Changes to a nanobody designed against a Streptomyces peptidase M41 domain-containing protein

Target, a peptidase M41 domain-containing protein from Streptomyces (possibly one domain of it): MTRRLLAEHEAAHAVVAAHYGQTVDSIRVGQQQGETRYSGTATPREHAAISAAGDLFNRELGTVRYEDFGCGDLADIEREHGLHALWRANRDARAVLVGQRQLVLDLADRLMDTPVLQLG

Starting nanobody, numbered sequentially rather than by an antibody scheme: ELQLVESGGGLVQAGGSLTVSCAASGRDIILGILGWSRQAPGKERELVAGINPNGGTEYADSVKGRFTISRDNAKNTLYLQMNSLKPEDTAMYYCAAGRSRKGGTFSLSDFTYWGQGTQVTVSG

Folding the sequences together gives this model.
């Protein structure tokens, strides 16, 4: 259960990053944490949406029961940019992820089988 | 390194059908743009079909309505279903991959990885 939640979380980061034209270099899903590494020329607003994507997908679009866990992604947005930026980041991420839910699930399925993906 | 290997080419009668496939290994291509090009002897390579990660497709006018590009994310595989084949479709068919990008029409320059090709020959 925890691995599936992490896989969907990281896959959501990757899908939103790719939507904004970033190169997704790799995705890792461990036992307790994951990482999506990407590079490119995303704007601060786009980076915020990418950062919000993981928790948003888990809360609203995921296949497993969302558990409250201490993810720093949303706190980082609020700390750096204020509450308005947090709401905008969630809205932007939702707009992308609603239309690409199946792509996230497919990528999460891949991560369950292969917990470290190189995509470059 | 990403490797793309085409298969399924062969000889087919005019009006027939053929599916070519492309297996990817070395890297995951689920977030990439994928495509098929072809090159007949003495002609320039042309983009035949492209598909983005969300399923959006684009086709050359010469193959619209006859060819269907698809991807199977679970198998890391790309397909081209070719129906109503004509002698003019005879060519080496190449699988291609490129990184994800914001919208726009596909071009050959969008693809940075290419397979070795599979020959499709349409007789008759």

All structures and outcomes here are computed predictions, untested by experiment.

1. What does I30W, in the binder's CDR1, do to the starting design? Prediction: It ranks far lower. Ile30 rests against the target's Leu103, Asp106 and Leu107. Tryptophan keeps the last two but trades Leu103 for Arg110, and the backbone of the binder's Asn73 loses its hydrogen bond to that arginine. The large ring probably fits this helical surface less well than isoleucine. The starting design remains the current lead.

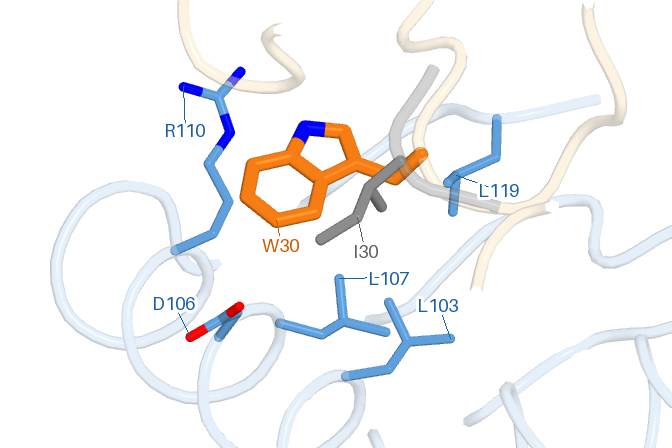
I30W, with the old side chain gray, the new one orange, and target residues Leu103, Asp106, Leu107, Arg110 and Leu119 blue. The close-ups each come from a single predicted structure, whose polar contacts are dashed; the text counts only contacts that most of the models share.

2. How does R27V+D28Y+L31F+K102N fare? Prediction: This design scores far below the current lead. In the lead's CDR1, Arg27 lies against target Leu119, Asp28 forms a salt bridge with target Arg110, and Leu31 sits in a hydrophobic pocket. In CDR3, Lys102 pairs with target Glu46. The variant cannot be placed reliably, so its contacts are unknown. Removing both salt bridges while enlarging residue 31 could explain the drop, but no single change can be blamed.

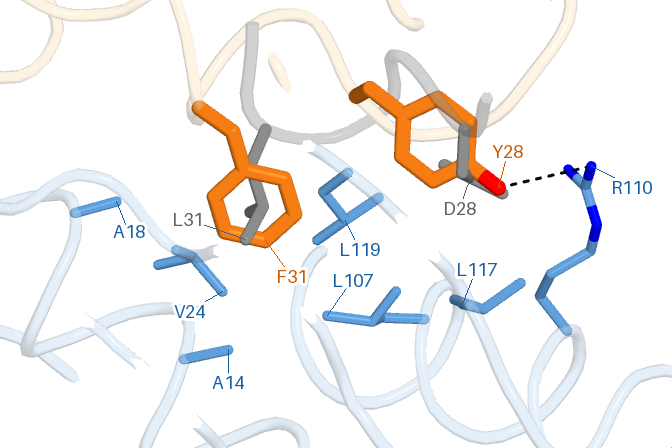
L31F and D28Y, with target residues including Ala14, Ala18, Val24, Arg110 and Leu119.

3. What follows from R27K+I30P+N54G+S100R? Prediction: The combination is predicted to weaken binding greatly. It alters all three loops, including CDR2, where Asn54 meets target Gln100, and CDR3, where Ser100 hydrogen-bonds to the backbone of target Ala18. No dependable arrangement of the complex emerges. Proline may distort CDR1 and arginine may be too large for position 100, though neither is tested alone.

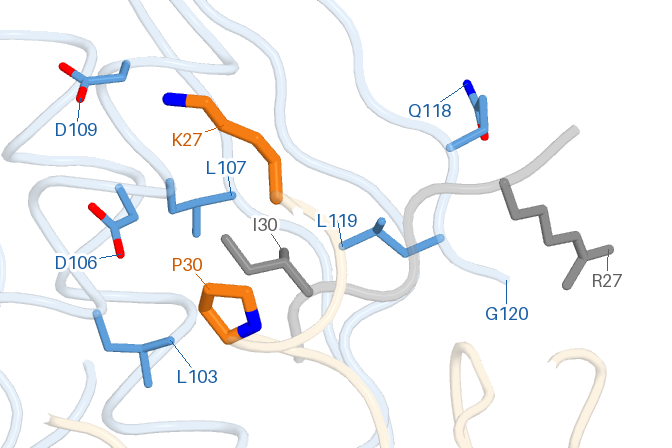
I30P and R27K, with target residues including Leu103, Asp106, Leu107 and Leu119.

4. Does R101Q, in CDR3, make a difference? Prediction: The design ranks about level with the current lead, which stays. Arg101 only grazes target Gly21, and glutamine makes no lasting contact. The positive charge appears to contribute little at this edge of the interface.

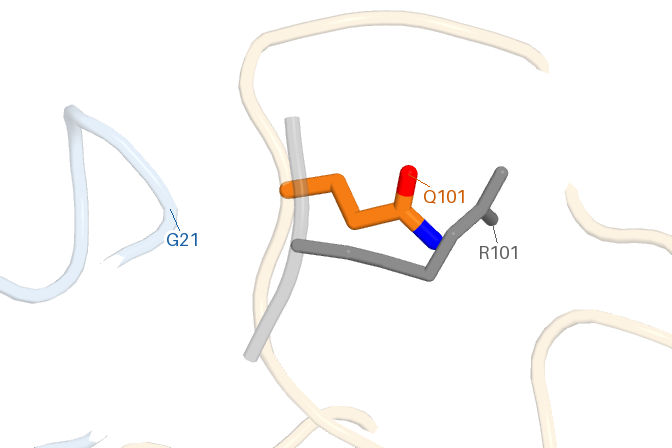
R101Q beside target Gly21.

5. What happens with L31V, in CDR1? Prediction: The nanobody is predicted to bind far worse. Its Leu31 reaches among the target's Ala14, Ala18, Val24, Leu103, Leu107 and Leu119, while the valine variant has no well-defined position on the target. Valine is also hydrophobic, but it is shorter and branches nearer the backbone, so it probably cannot fill the same space.

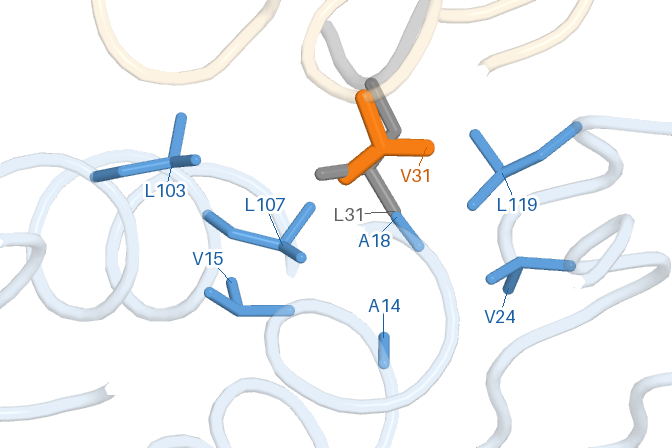
L31V among target Ala14, Val15, Ala18, Val24, Leu103, Leu107 and Leu119.

6. Where does D28K leave the design? Prediction: It scores far below the current lead. The binder's Asp28 makes a salt bridge with target Arg110, touches target Leu119 and shares a backbone hydrogen bond with target Gln118. The lysine variant's contacts are too uncertain to describe. A likely cause of the drop is that reversing the charge turns attraction to Arg110 into repulsion.

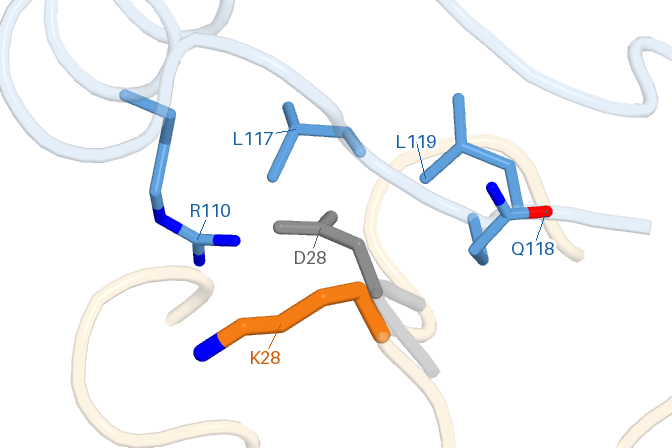
D28K near target Arg110, Leu117, Gln118 and Leu119.

7. How does L31P compare with the current lead? Prediction: It ranks far worse, and the model cannot settle on how it meets the target. Proline lacks leucine's reach into the hydrophobic pocket and also constrains the CDR1 backbone. Either effect could account for the result.

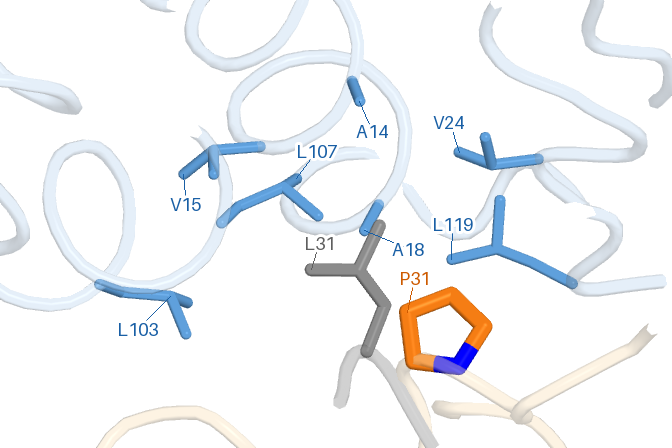
L31P laid onto the earlier design's pose, with target residues including Ala14, Ala18, Val24 and Leu107.

8. What is the effect of R99K, in CDR3? Prediction: Predicted binding is about unchanged, and the change is not kept. Arg99 hydrogen-bonds to target Thr23, whereas lysine only brushes that residue. The bond seems dispensable, at least when the positive charge remains.

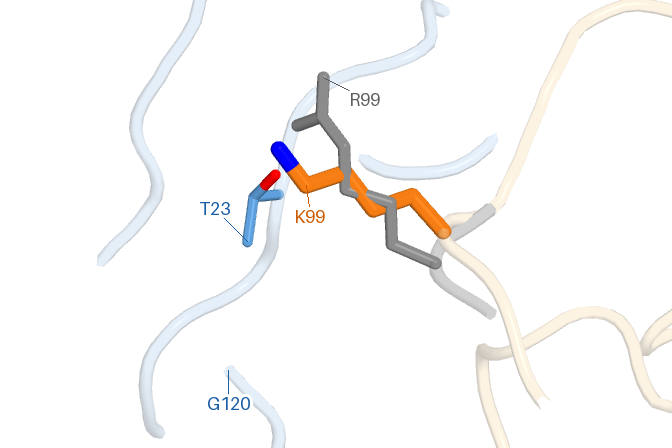
R99K with target Thr23 and Gly120.

9. What comes of I30L+L31D+N54S+S100R? Prediction: This design ranks much lower than the current lead. The original residues meet the target's helices around Ala18, Gln100 and Leu107, and their replacements cannot be located with confidence. Burying a charged aspartate in place of the binder's Leu31 would be costly and is a plausible cause, but the other changes may contribute.

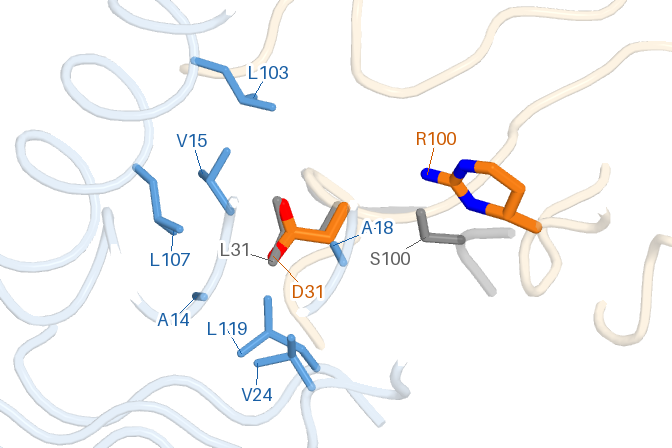
L31D and S100R laid onto the earlier design's pose, with target residues including Ala14, Ala18, Val24 and Leu119.

10. How does the design respond to K102R, in CDR3? Prediction: The change is predicted to strengthen binding. Like lysine, Arg102 lies against target Tyr20 and forms a salt bridge with target Glu46, and it adds a hydrogen bond to the Tyr20 backbone. Arginine's broad guanidinium group has more hydrogen-bond donors, which probably lets it serve both partners at once. This design becomes the current lead.

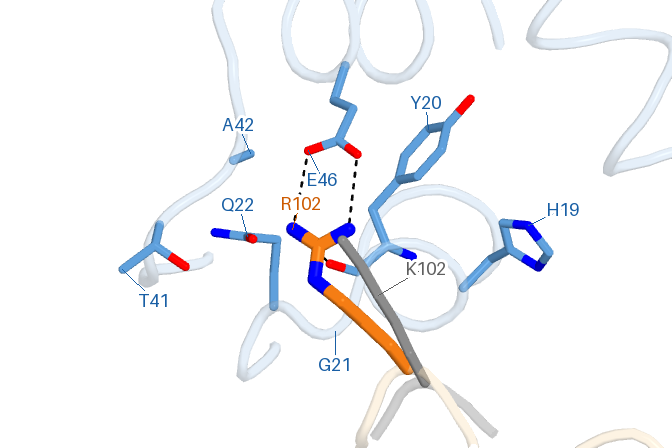
K102R with target residues including His19, Tyr20, Gly21 and Glu46.

11. What about R101K, one position earlier? Prediction: It scores about the same as the current lead and is set aside. Arg101 skims the target's Ala18 and Gly21, and lysine does likewise while also brushing target His19. As with glutamine in design 4, such faint contacts seem to leave little preference between side chains.

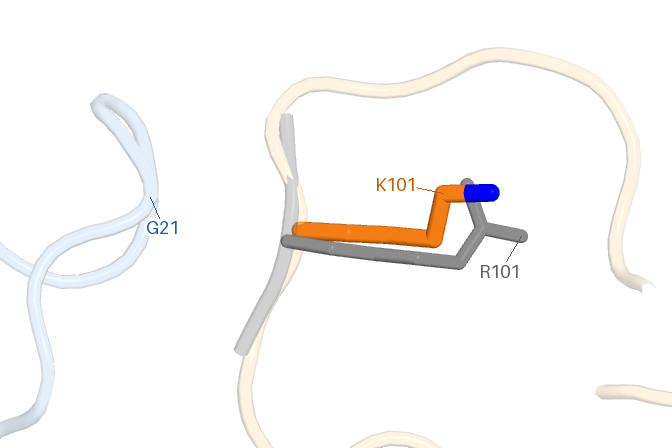
R101K beside target Gly21.

12. Where does I30K+L31F+N54H+S100W rank? Prediction: It ranks far lower than the current lead. The binder gains a charge where Ile30 meets target Leu103 and Leu107, a histidine where Asn54 meets target Gln100, and bulky rings at two positions that contact target Ala18. No trustworthy placement results. Crowding and lost hydrophobic contact are reasonable guesses, but the effects cannot be separated.

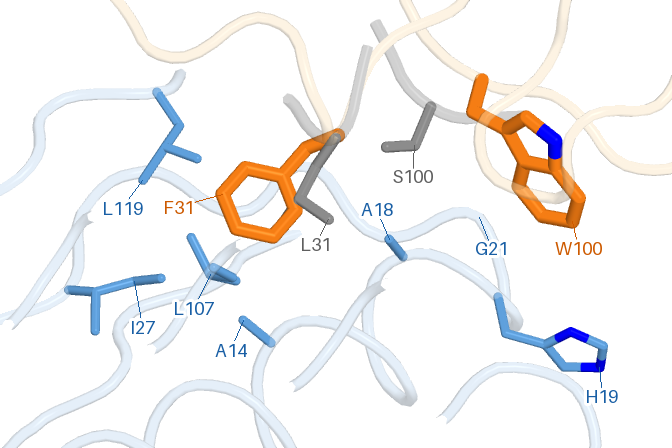
L31F and S100W laid onto the earlier design's pose, with target residues including Ala14, Ala18, His19 and Leu107.

13. Does S100A, in CDR3, alter the ranking? Prediction: The design ranks about even with the current lead, which is retained. In this lead, Ser100 rests against target Ala18 without the hydrogen bond seen at the start, and alanine makes the same contact. A small side chain appears sufficient, with or without a hydroxyl.

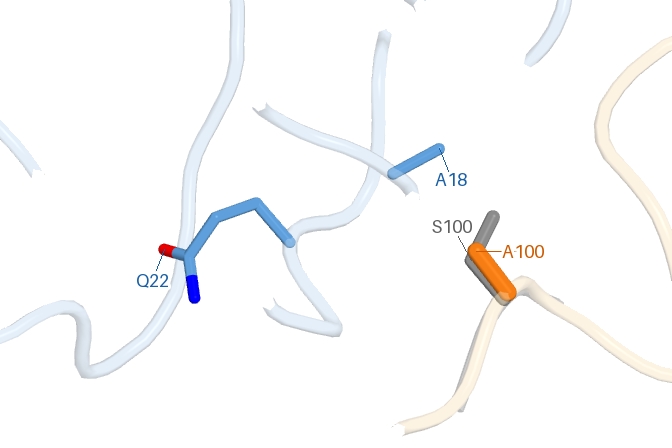
S100A with target Ala18 and Gln22.

14. What does L31W do? Prediction: It is predicted to weaken binding sharply. Leucine's seat in the target's hydrophobic pocket gives way to an uncertain placement of the binder, probably because tryptophan is too large. Together with valine and proline, this suggests that the pocket selects for shape as well as hydrophobicity.

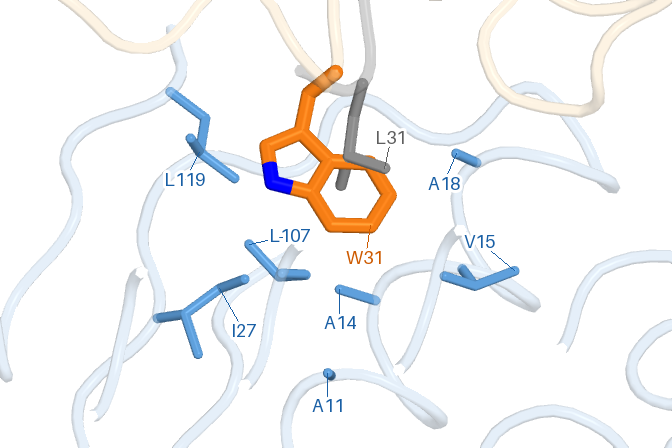
L31W among target residues including Ala14, Val15, Ala18, Ile27 and Leu107.

15. How does I29V+R99K+S100A turn out? Prediction: It scores above the current lead and replaces it. Binder residue 29, in CDR1, has no stable target contact before or after. Lys99 grazes target Thr23, as Arg99 does in the outgoing lead, and also target Gly120, while Ala100 keeps the contact with target Ala18. Elsewhere, the binder's Leu31 gains contact with target Val15. Since R99K and S100A each make little difference alone, I29V may be adjusting how CDR1 sits, but it is never tested by itself.

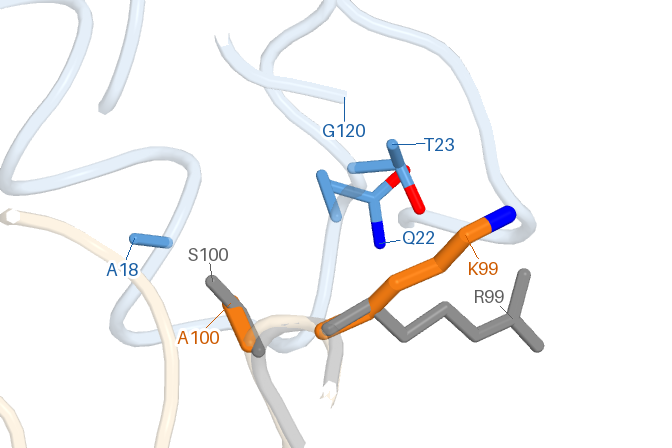
S100A and R99K with target Ala18, Gln22, Thr23 and Gly120.

16. What results from N54G+R101K+G104T+T112D? Prediction: The design is predicted to bind better and becomes the current lead. In CDR2, Asn54's contact with target Gln100 gives way to Gly54's faint touches on target Gln100 and Leu103. In CDR3, Lys101 brushes target His19 in addition to Ala18 and Gly21, while binder positions 104 and 112 hold no lasting contact before or after. The binder's Asp28 loses its backbone bond to target Gln118, and its Leu31 loses contact with target Leu103. These contacts do not explain the gain.

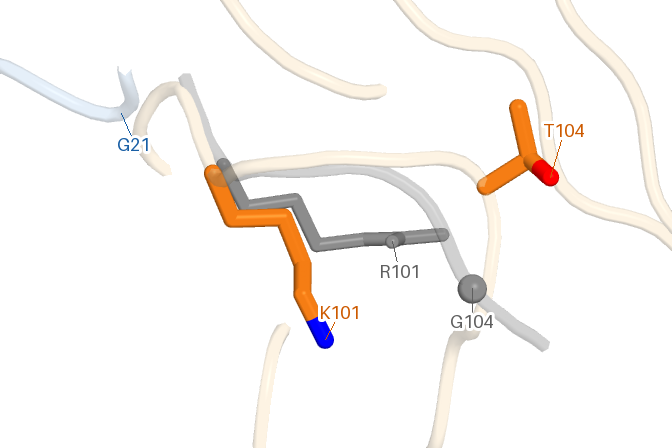
R101K and G104T with target Gly21.

Design 16 is the best overall and ranks far higher than the start. It carries I29V+N54G+R99K+S100A+R101K+K102R+G104T+T112D.

Its sequence: ELQLVESGGGLVQAGGSLTVSCAASGRDVILGILGWSRQAPGKERELVAGINPGGGTEYADSVKGRFTISRDNAKNTLYLQMNSLKPEDTAMYYCAAGKAKRGTTFSLSDFDYWGQGTQVTVSG

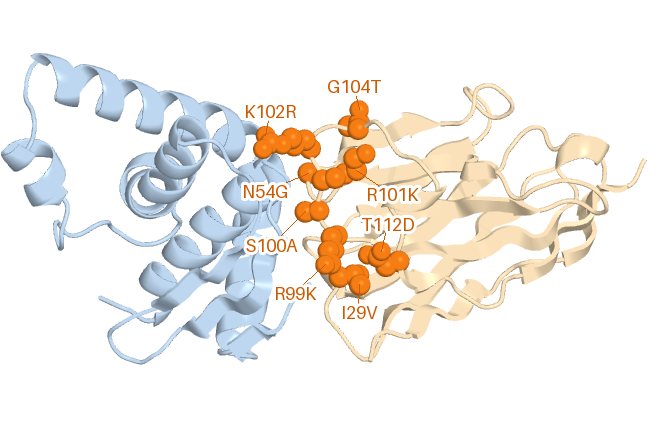
The whole final complex, with the target pale blue, the binder pale orange, and side chains that differ from the start as orange spheres.

What does this target want from a binder? The predictions favor a hydrophobic anchor in CDR1, supported by two salt bridges. In the confidently modelled final interface, the binder's Leu31 sits among target Ala14, Ala18, Val24, Leu107 and Leu119, and its Ile30 covers target Leu103, Asp106 and Leu107. Medium-sized aliphatic side chains appear to suit both places. Binder position 28 favors an acidic residue facing target Arg110, and position 102 favors arginine, which reaches both target Glu46 and the backbone of target Tyr20.

Around this core, a small serine or alanine at binder position 100 fits against target Ala18, and the binder's framework Asn73, never varied, hydrogen-bonds to target Asp106 and Arg110. Binder positions 99 and 101 tolerate the long polar replacements tried. The predictions argue against valine, proline or tryptophan at position 31, tryptophan at 30 and a positive charge at 28. Bulky residues at 100 are also suspect, though they appear only alongside other changes.